# Substitutions in a minibinder against a DUF2750 protein

The target is a DUF2750 domain-containing protein from Methylomonas koyamae, and the sequence used here may represent a single domain of it.

Target sequence: MRYQPHRDEIAAVPEMSDDERLEYFLYRVFETDEVWCLKDAGQPVIRDVAGRETLPVWPYKIFAEAAATGDWEGLQPVPESVDYFTYQTLNRAAGQEVTLEIMPRGSAPGCLIAPQRLFGMLENMMESRDYTVGD

Starting minibinder, 64 residues: NKVRRLIKLFATVIDDLENGPDESDKMKEDDLELMEKILKFLKDDPSYPELKKMYEEVKKKVNQ

This is the structural model for those sequences.
């Protein structure tokens, strides 16, 4: 069974600020160990937000599925582990000067964040978990 | 610890290359490069010889 958000979380998504989206995303991907993107022919989709190329990502499959409309209709949600996302996907985005777009909804953009900043946040969370798990 | 995470990531990348969804040739090459970076980080770790062997085996399969 795939991880699912509670109904109250789903209802809250449209009202989240950018900071709330980022915080929600970080906690949920760390909890589930899944980062969802949409792929076209084996490539993660990239879109333009205000002249900036962005990589959209979601913390749950159902959110990515809901976003798969219009130009993205029929694209398949694909998960990545947090480690793969952090060490491969974010490094690729940094090298390509692609910005991360956290949880876009319909035509509204998600929270935009530089891949280098998101990398640091995720790696810090991994290090904190390492110390607590080692107990 | 970071060593354990990178070994787990290494195994995940191998599984993705052998059994995962379709990836472009560029993404496959990027995955092999990630494995090389992990091997460099782990070159003094006791697991290095086994990881290196696993890398060479998957690299041959990808390049067929």
């Amino acid at each position: 069974m795939r991880y699912q958000p509670h109904r109250d979380e789903i209802a809250a998504v449209p009202e989240m600020s950018d900071d709330e989206r980022l915080e929600y995303f970080l906690y949920r991907v760390f909890e589930t160990d899944e980062v969802w993107c949409l792929k076209d022919a084996g490539q993660p989709v990239i879109r333009d937000v205000a002249g900036r190329e962005t990589l959209p990502v979601w913390p749950y499959k159902i959110f990515a599925e809901a976003a798969a409309t219009g130009d993205w209709e029929g694209l398949q949600p694909v998960p990545e582990s947090v480690d793969y996302f952090t060490y491969q996907t974010l490094n690729r985005a940094a090298g390509q000067e692609v910005t991360l777009e956290i949880m876009p909804r319909g035509s509204a953009p998600g929270c935009l964040i530089a891949p280098q900043r998101l990398f640091g946040m995720l790696e810090n969370m991994m290090e904190s978990r390492d110390y607590t798990v080692g107990d | 610890n970071k060593v354990r995470r990178l070994i787990k990531l290494f195994a995940t990348v191998i599984d993705d290359l052998e059994n995962g969804p379709d990836e472009s040739d560029k993404m496959k090459e990027d995955d092999l490069e990630l494995m090389e970076k992990i091997l460099k980080f782990l070159k003094d770790d006791p697991s290095y010889p086994e990881l290196k062997k696993m890398y060479e085996e998957v690299k041959k399969k990808v390049n067929q």

The site is largely helical. Target Y84 and Y87 offer aromatic surface among the polar D83, Q88 and R92. On one side lies a target loop containing G42, Q43 and P44, and on the other a helical stretch bearing E123, M126 and D130. The starting binder meets this surface mainly with its first two helices. All structures and binding outcomes described here are computed, and none has been measured.

Each trial alters the working design, the best binder up to that point, and is compared with it. Substitutions always refer to the binder.

Trial 1. D16F, in the first helix, is expected to give a weaker binder and is not kept. The aspartate has no steady partner, whereas the phenylalanine rests against target Y84. Toward the binder's N-terminus, however, N1, K2 and L6 lose their respective contacts with target D130, E123 and Y87. Accommodating the ring may disturb how the rest of the helix sits.

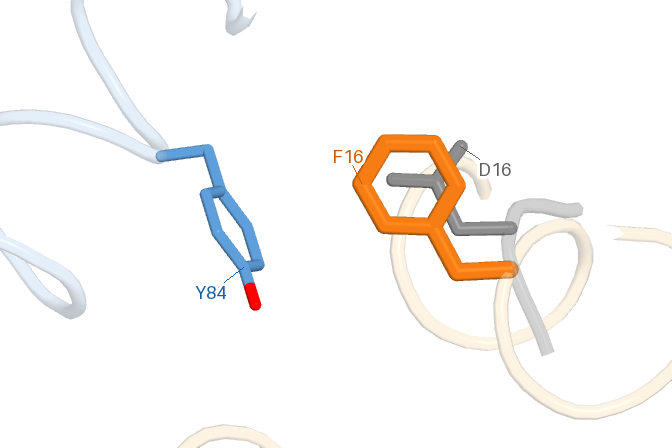
D16F beside target Y84, with the old side chain in gray, the new one in orange and the target in blue. Throughout, dashed lines are the polar contacts of just the one model drawn; the text counts only contacts that most of the models share.

Trial 2. With T12E, the design is expected to be a stronger binder. The threonine, in the first helix, makes no lasting contact, but the glutamate forms a hydrogen bond to S81 on a target strand. Its greater length probably brings an acceptor within reach of an unused partner. T12E enters the working design.

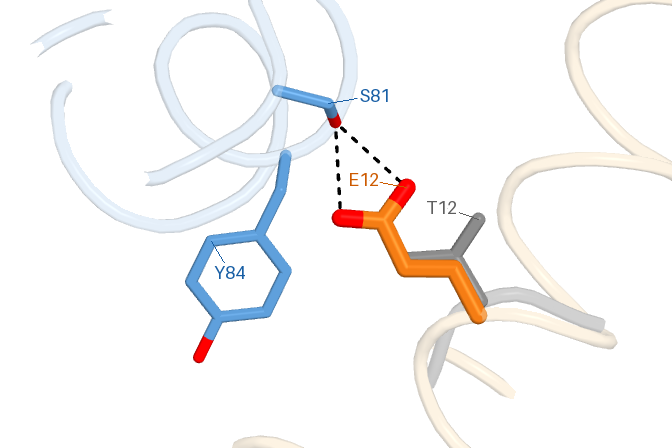
T12E with target S81 and Y84.

Trial 3. L6F is predicted to strengthen binding and is carried forward. The leucine only grazes target Y87 from the first helix, while the phenylalanine packs against it. A broad, flat side chain suits a tyrosine surface, and the gain apparently outweighs two polar losses: the salt bridge from binder K2 to target E123 and the hydrogen bond from binder S24 to target Q43.

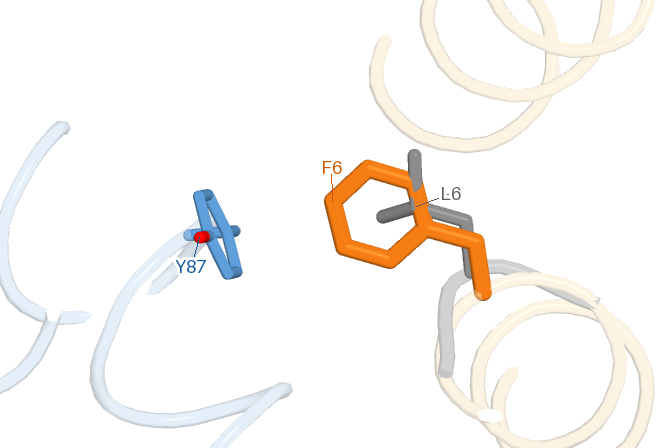
L6F next to target Y87.

Trial 4. M27I and D30Y, both in the second helix, are expected to make a much weaker binder, and neither is kept. Binder D30 has a salt bridge to target R92 and a backbone hydrogen bond to target Q88; the tyrosine instead engages target N91 and G95. The isoleucine exchanges the methionine's light contacts for packing against target R92 and Q96. The binder shifts, and although other acidic residues take up target R92, the first helix loses contacts with target D33, D83 and M126. This trial alone cannot divide the cost between the substitutions.

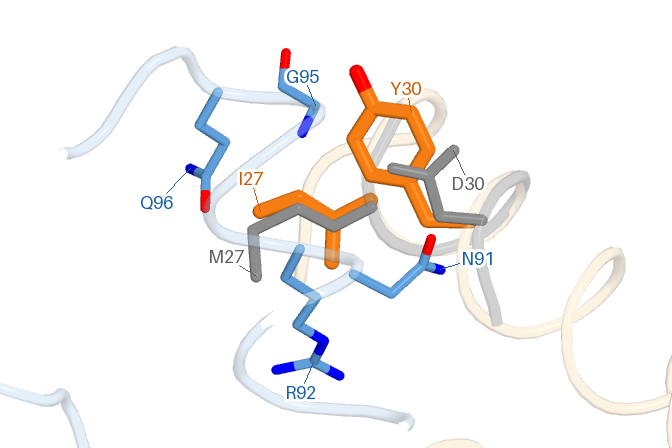
D30Y and M27I with target N91, R92, G95 and Q96, the old binder laid onto the new pose.

Trial 5. M27I alone yields a weaker predicted binder, so the methionine stays. It brushes target G42, Q43, P44 and R92, and the isoleucine keeps these faint contacts except the one with P44. A shorter, branched side chain may reach the loop less well. The smaller penalty suggests that D30Y adds to the loss in trial 4.

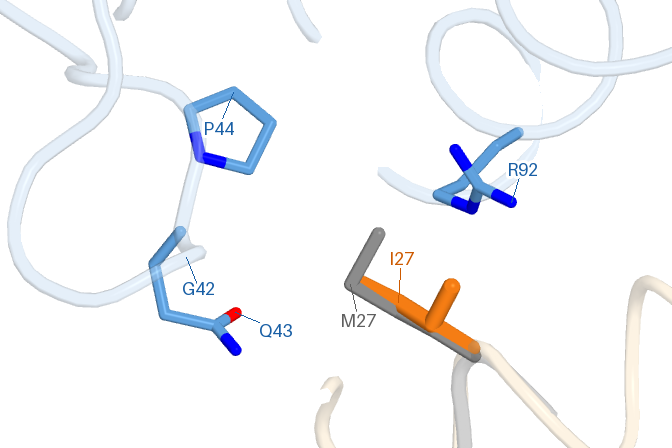
M27I among target G42, Q43, P44 and R92.

Trial 6. The L34M variant is expected to be a much weaker binder and is set aside. From the second helix, the leucine lies against target Y84, Y87 and Q88. Methionine loses Y84, and binder D30 loses its bonds to target Q88 and R92. The polar contacts lost in trial 3 return without making up the difference. Leucine's branched shape seems to matter here, perhaps because it seats the helix for the neighboring polar interactions.

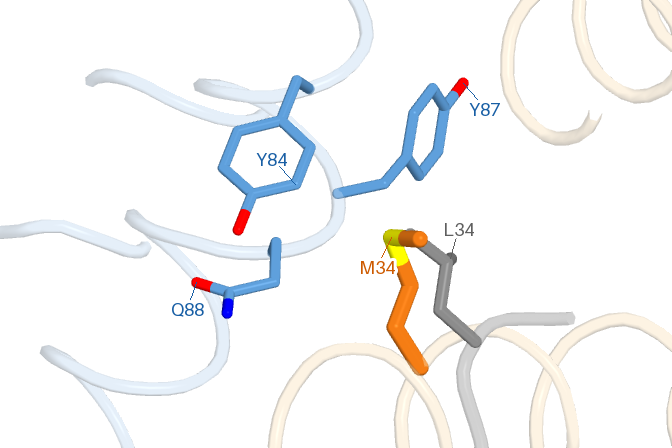
L34M with target Y84, Y87 and Q88.

Trial 7. N1S with R4E leaves expected binding about the same. At the binder's tip, asparagine skims target D130, and serine skims D130 and D135. Neither arginine nor glutamate at position 4 holds a steady contact, which may explain why a charge reversal passes with little effect. The pair is not adopted.

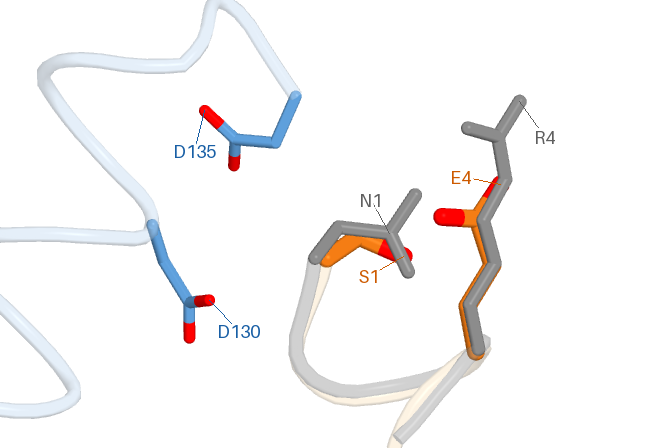
N1S and R4E with target D130 and D135.

Trial 8. A weaker binder is expected from M27W, which is discarded. Where methionine touches only lightly, tryptophan packs against target Q43, P44 and R92 and forms a hydrogen bond to Y84. Yet binder D31 stops packing against target Y84, and binder R5 comes close to the like-charged target R129. These indirect costs may outweigh what the large ring gains locally.

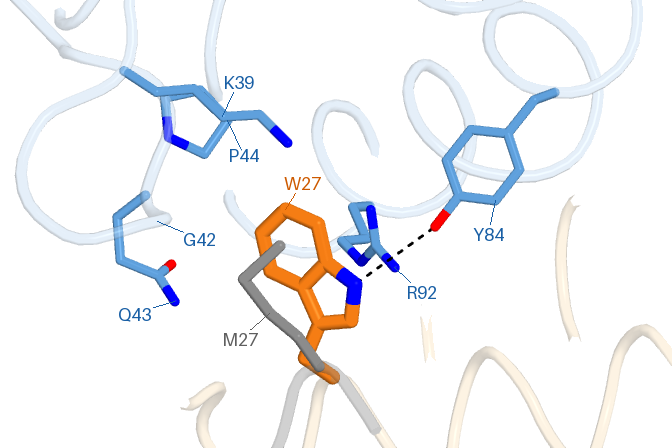
M27W amid target K39, G42, Q43, P44, Y84 and R92.

Trial 9. Combining K2M and D22S is expected to give a much weaker binder, and both are dropped. In the working design, K2 lightly contacts target Y87, E123 and D130, while D22, in the loop after the first helix, just reaches target G42. The variant cannot be placed on the target with confidence, so its contacts offer no explanation and neither substitution can be singled out.

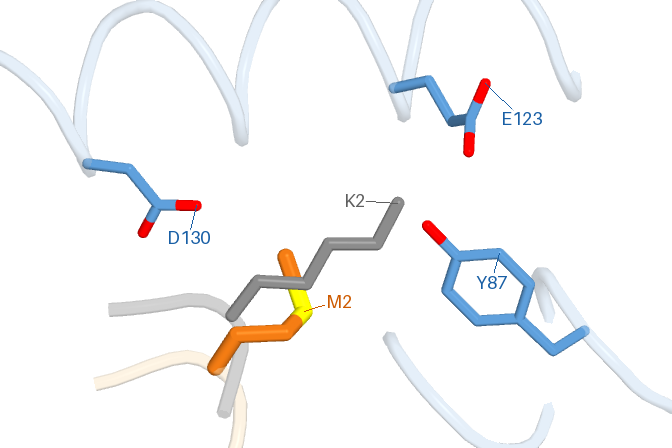
K2M with target Y87, E123 and D130, the variant laid onto the earlier design's pose.

Trial 10. F6M is predicted to bind about as well as the working design, which keeps its phenylalanine. Methionine packs against target Y87, as the ring does. The position therefore seems to need a nonpolar side chain with enough reach, whether or not it is aromatic.

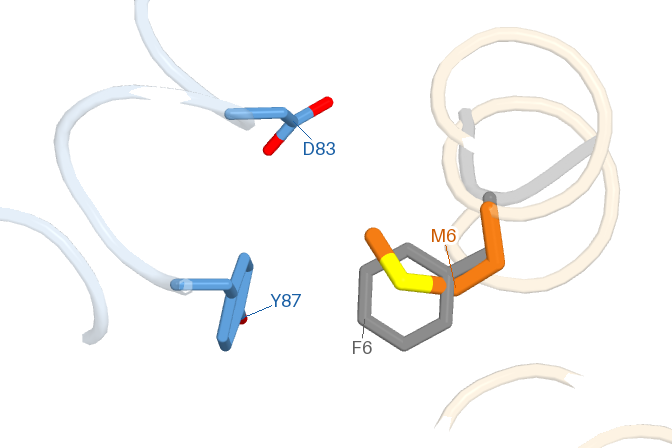
F6M beside target D83 and Y87.

Trial 11. With F6V and S24Q together, the design is expected to be a much weaker binder. Valine loses the phenylalanine's contact with target Y87, and binder L9 and L34 also come away from that ring, although binder P21 gains packing against target G42. At loop position 24, glutamine only grazes target Q43, as serine does. The short valine is the likelier cause, but it is not tested alone. Neither substitution is retained.

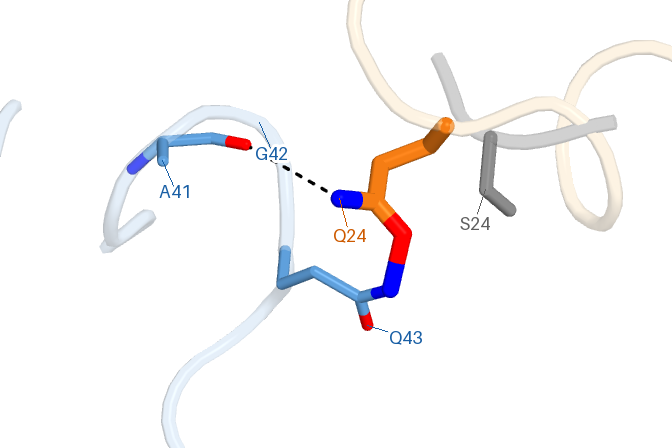
S24Q near target A41, G42 and Q43.

Trial 12. N1S with M27Q is expected to produce a stronger binder, and both join the working design. In place of the methionine's glancing contacts, glutamine forms hydrogen bonds to target Q43 and the backbone of G42. It has a similar reach but ends in an amide, which suits the polar groups of a loop. Serine again only skims target D130 and D135. The neutral result of trial 7 points to M27Q as the probable source of the gain, though no variant isolates it.

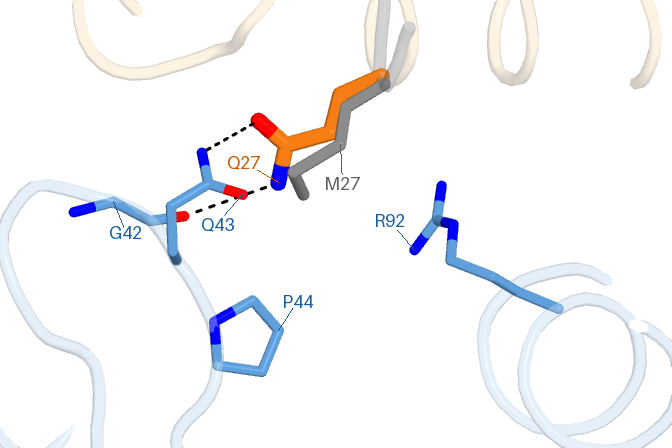
M27Q with target G42, Q43, P44 and R92.

Trial 13. D16F, applied to the new working design, is expected to give a much weaker binder and is rejected. The aspartate now lightly touches target Y84; the phenylalanine packs against it, and binder E12 gains a hydrogen bond to the backbone of target S81. These contacts do not explain the decline.

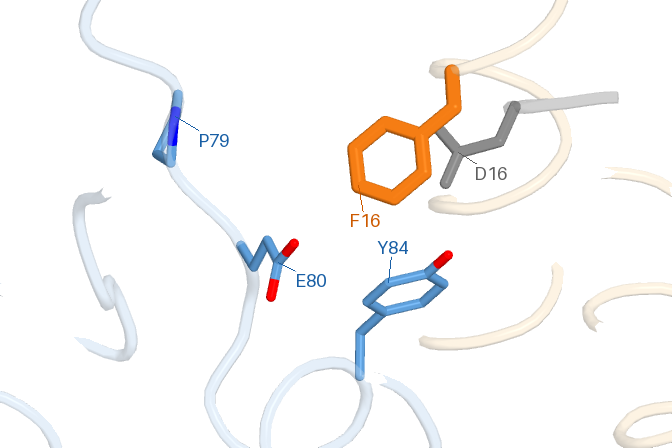
D16F with target P79, E80 and Y84.

Trial 14. R4E and D22Y together weaken predicted binding and are not kept. Position 4 still has no steady partner. The aspartate at 22 brushes target A41, G42 and Q43, whereas tyrosine finds no stable contact. Binder E23 settles against target G42, and binder Q27 loses its hydrogen bonds to that loop. A disturbance of the binder's loop by D22Y is a plausible cause, although R4E may contribute.

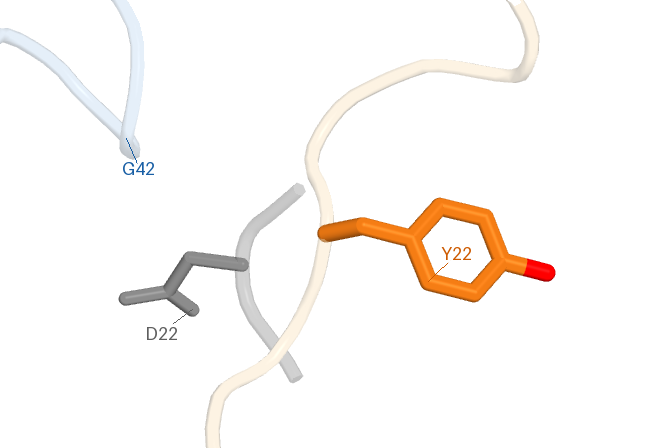
D22Y near target G42.

Trial 15. The R5H variant is expected to be a weaker binder, so arginine remains. From the first helix, R5 forms salt bridges with target D83 and D130 and packs against D83 and M126. Histidine preserves the packing but replaces the salt bridges with hydrogen bonds, and binder Q27 loses its bond to target Q43. New contacts from binder K2 and R4 do not compensate. A shorter, mostly neutral side chain is probably a poorer match for the two carboxylates.

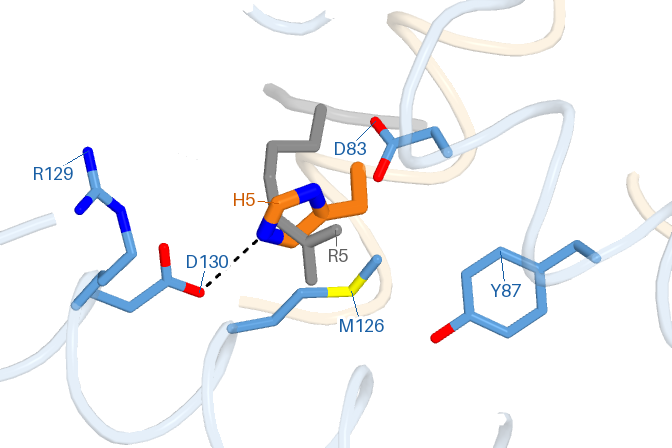
R5H among target D83, Y87, M126, R129 and D130.

Trial 16. K60A makes no appreciable difference to expected binding and is not adopted. The position lies in the third helix, where neither lysine nor alanine has a steady contact with the target.

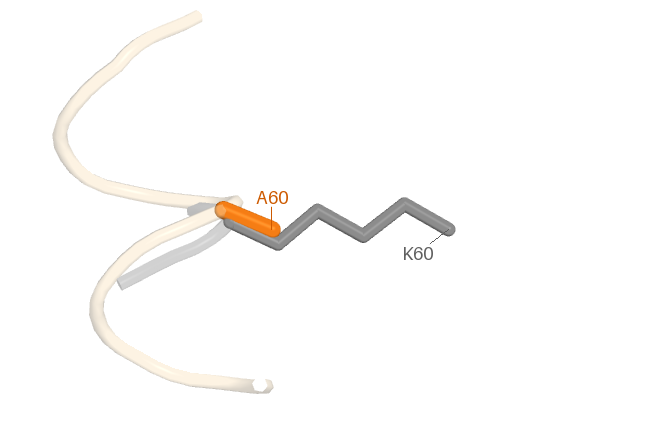
K60A, with no target residue close enough to be drawn.

Trial 17. With V13I, the design is expected to be neither a stronger nor a weaker binder, and valine stays. Both side chains pack against target Y84 from the first helix, but in the variant binder L34 loses its packing on that ring. The extra carbon may simply redistribute contact around the tyrosine.

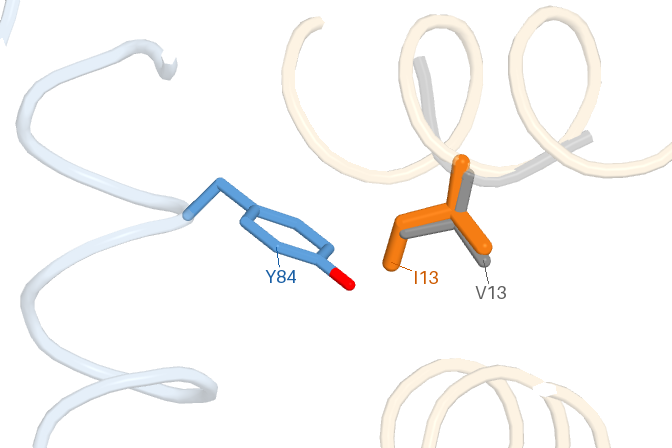
V13I beside target Y84.

Trial 18. Pairing R4E with D16F is expected to make a much weaker binder, and the working design stands. Position 4 remains without a steady contact. Phenylalanine again turns a light touch on target Y84 into packing, and binder E12 gains contacts with target S81 and Y84, while binder L34 loses that ring. Trial 13 shows that D16F alone can produce a large predicted loss, although the structural reason remains uncertain.

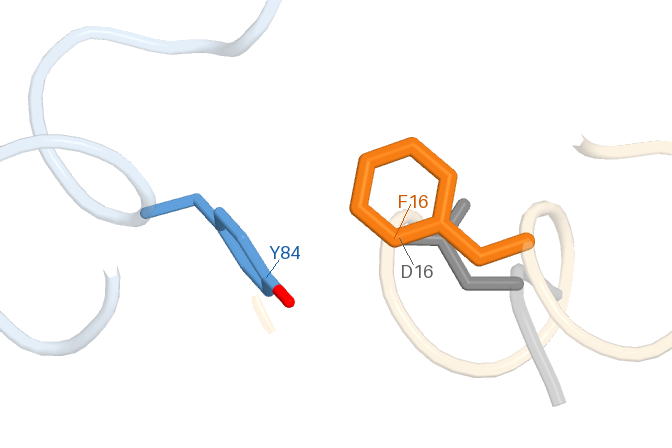
D16F next to target Y84.

The best design overall is the one from trial 12, carrying N1S, L6F, T12E and M27Q. It is expected to be a much stronger binder than the starting design, and its interface is predicted with confidence.

Final sequence: SKVRRFIKLFAEVIDDLENGPDESDKQKEDDLELMEKILKFLKDDPSYPELKKMYEEVKKKVNQ

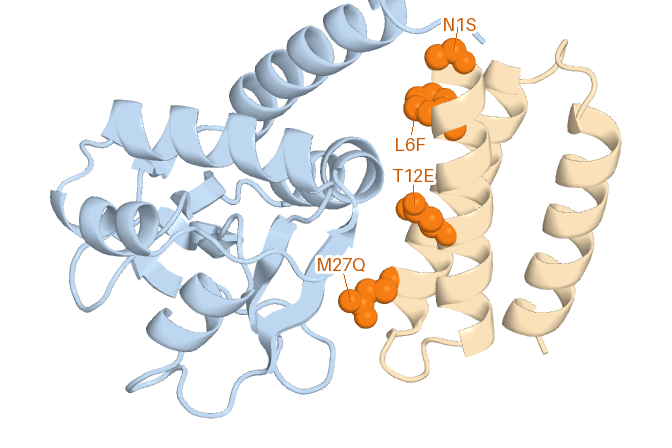
The final complex, with the target in pale blue, the binder in pale orange and the side chains that differ from the start as orange spheres.

The predictions favor a binder that covers target Y84 and Y87 with well-fitted nonpolar side chains: phenylalanine or methionine at position 6, valine or isoleucine at 13, and leucine at 34. Binder L9 packs against both rings, and binder D31 forms hydrogen bonds to target Y84 and Q88, though neither position is varied.

Around this center, they favor polar side chains that reach specific partners. Arginine at 5 bridges target D83 and D130, and glutamate at 12 reaches target S81. On the less direct evidence of paired substitutions, glutamine at 27 suits target G42 and Q43, and aspartate at 30 suits target R92. Binder K8, also unvaried, adds a salt bridge to target D33. Positions 1, 4 and 60 appear to contribute little.

The predictions disfavor phenylalanine at 16, histidine at 5, methionine at 34, and isoleucine or tryptophan at 27. Valine at 6, tyrosine at 22 or 30, and K2M with D22S are also suspect, though tested only in pairs. Added bulk is favored where it improves the fit to target Y87, but extra packing at positions 16 and 27 comes with weaker predicted binding.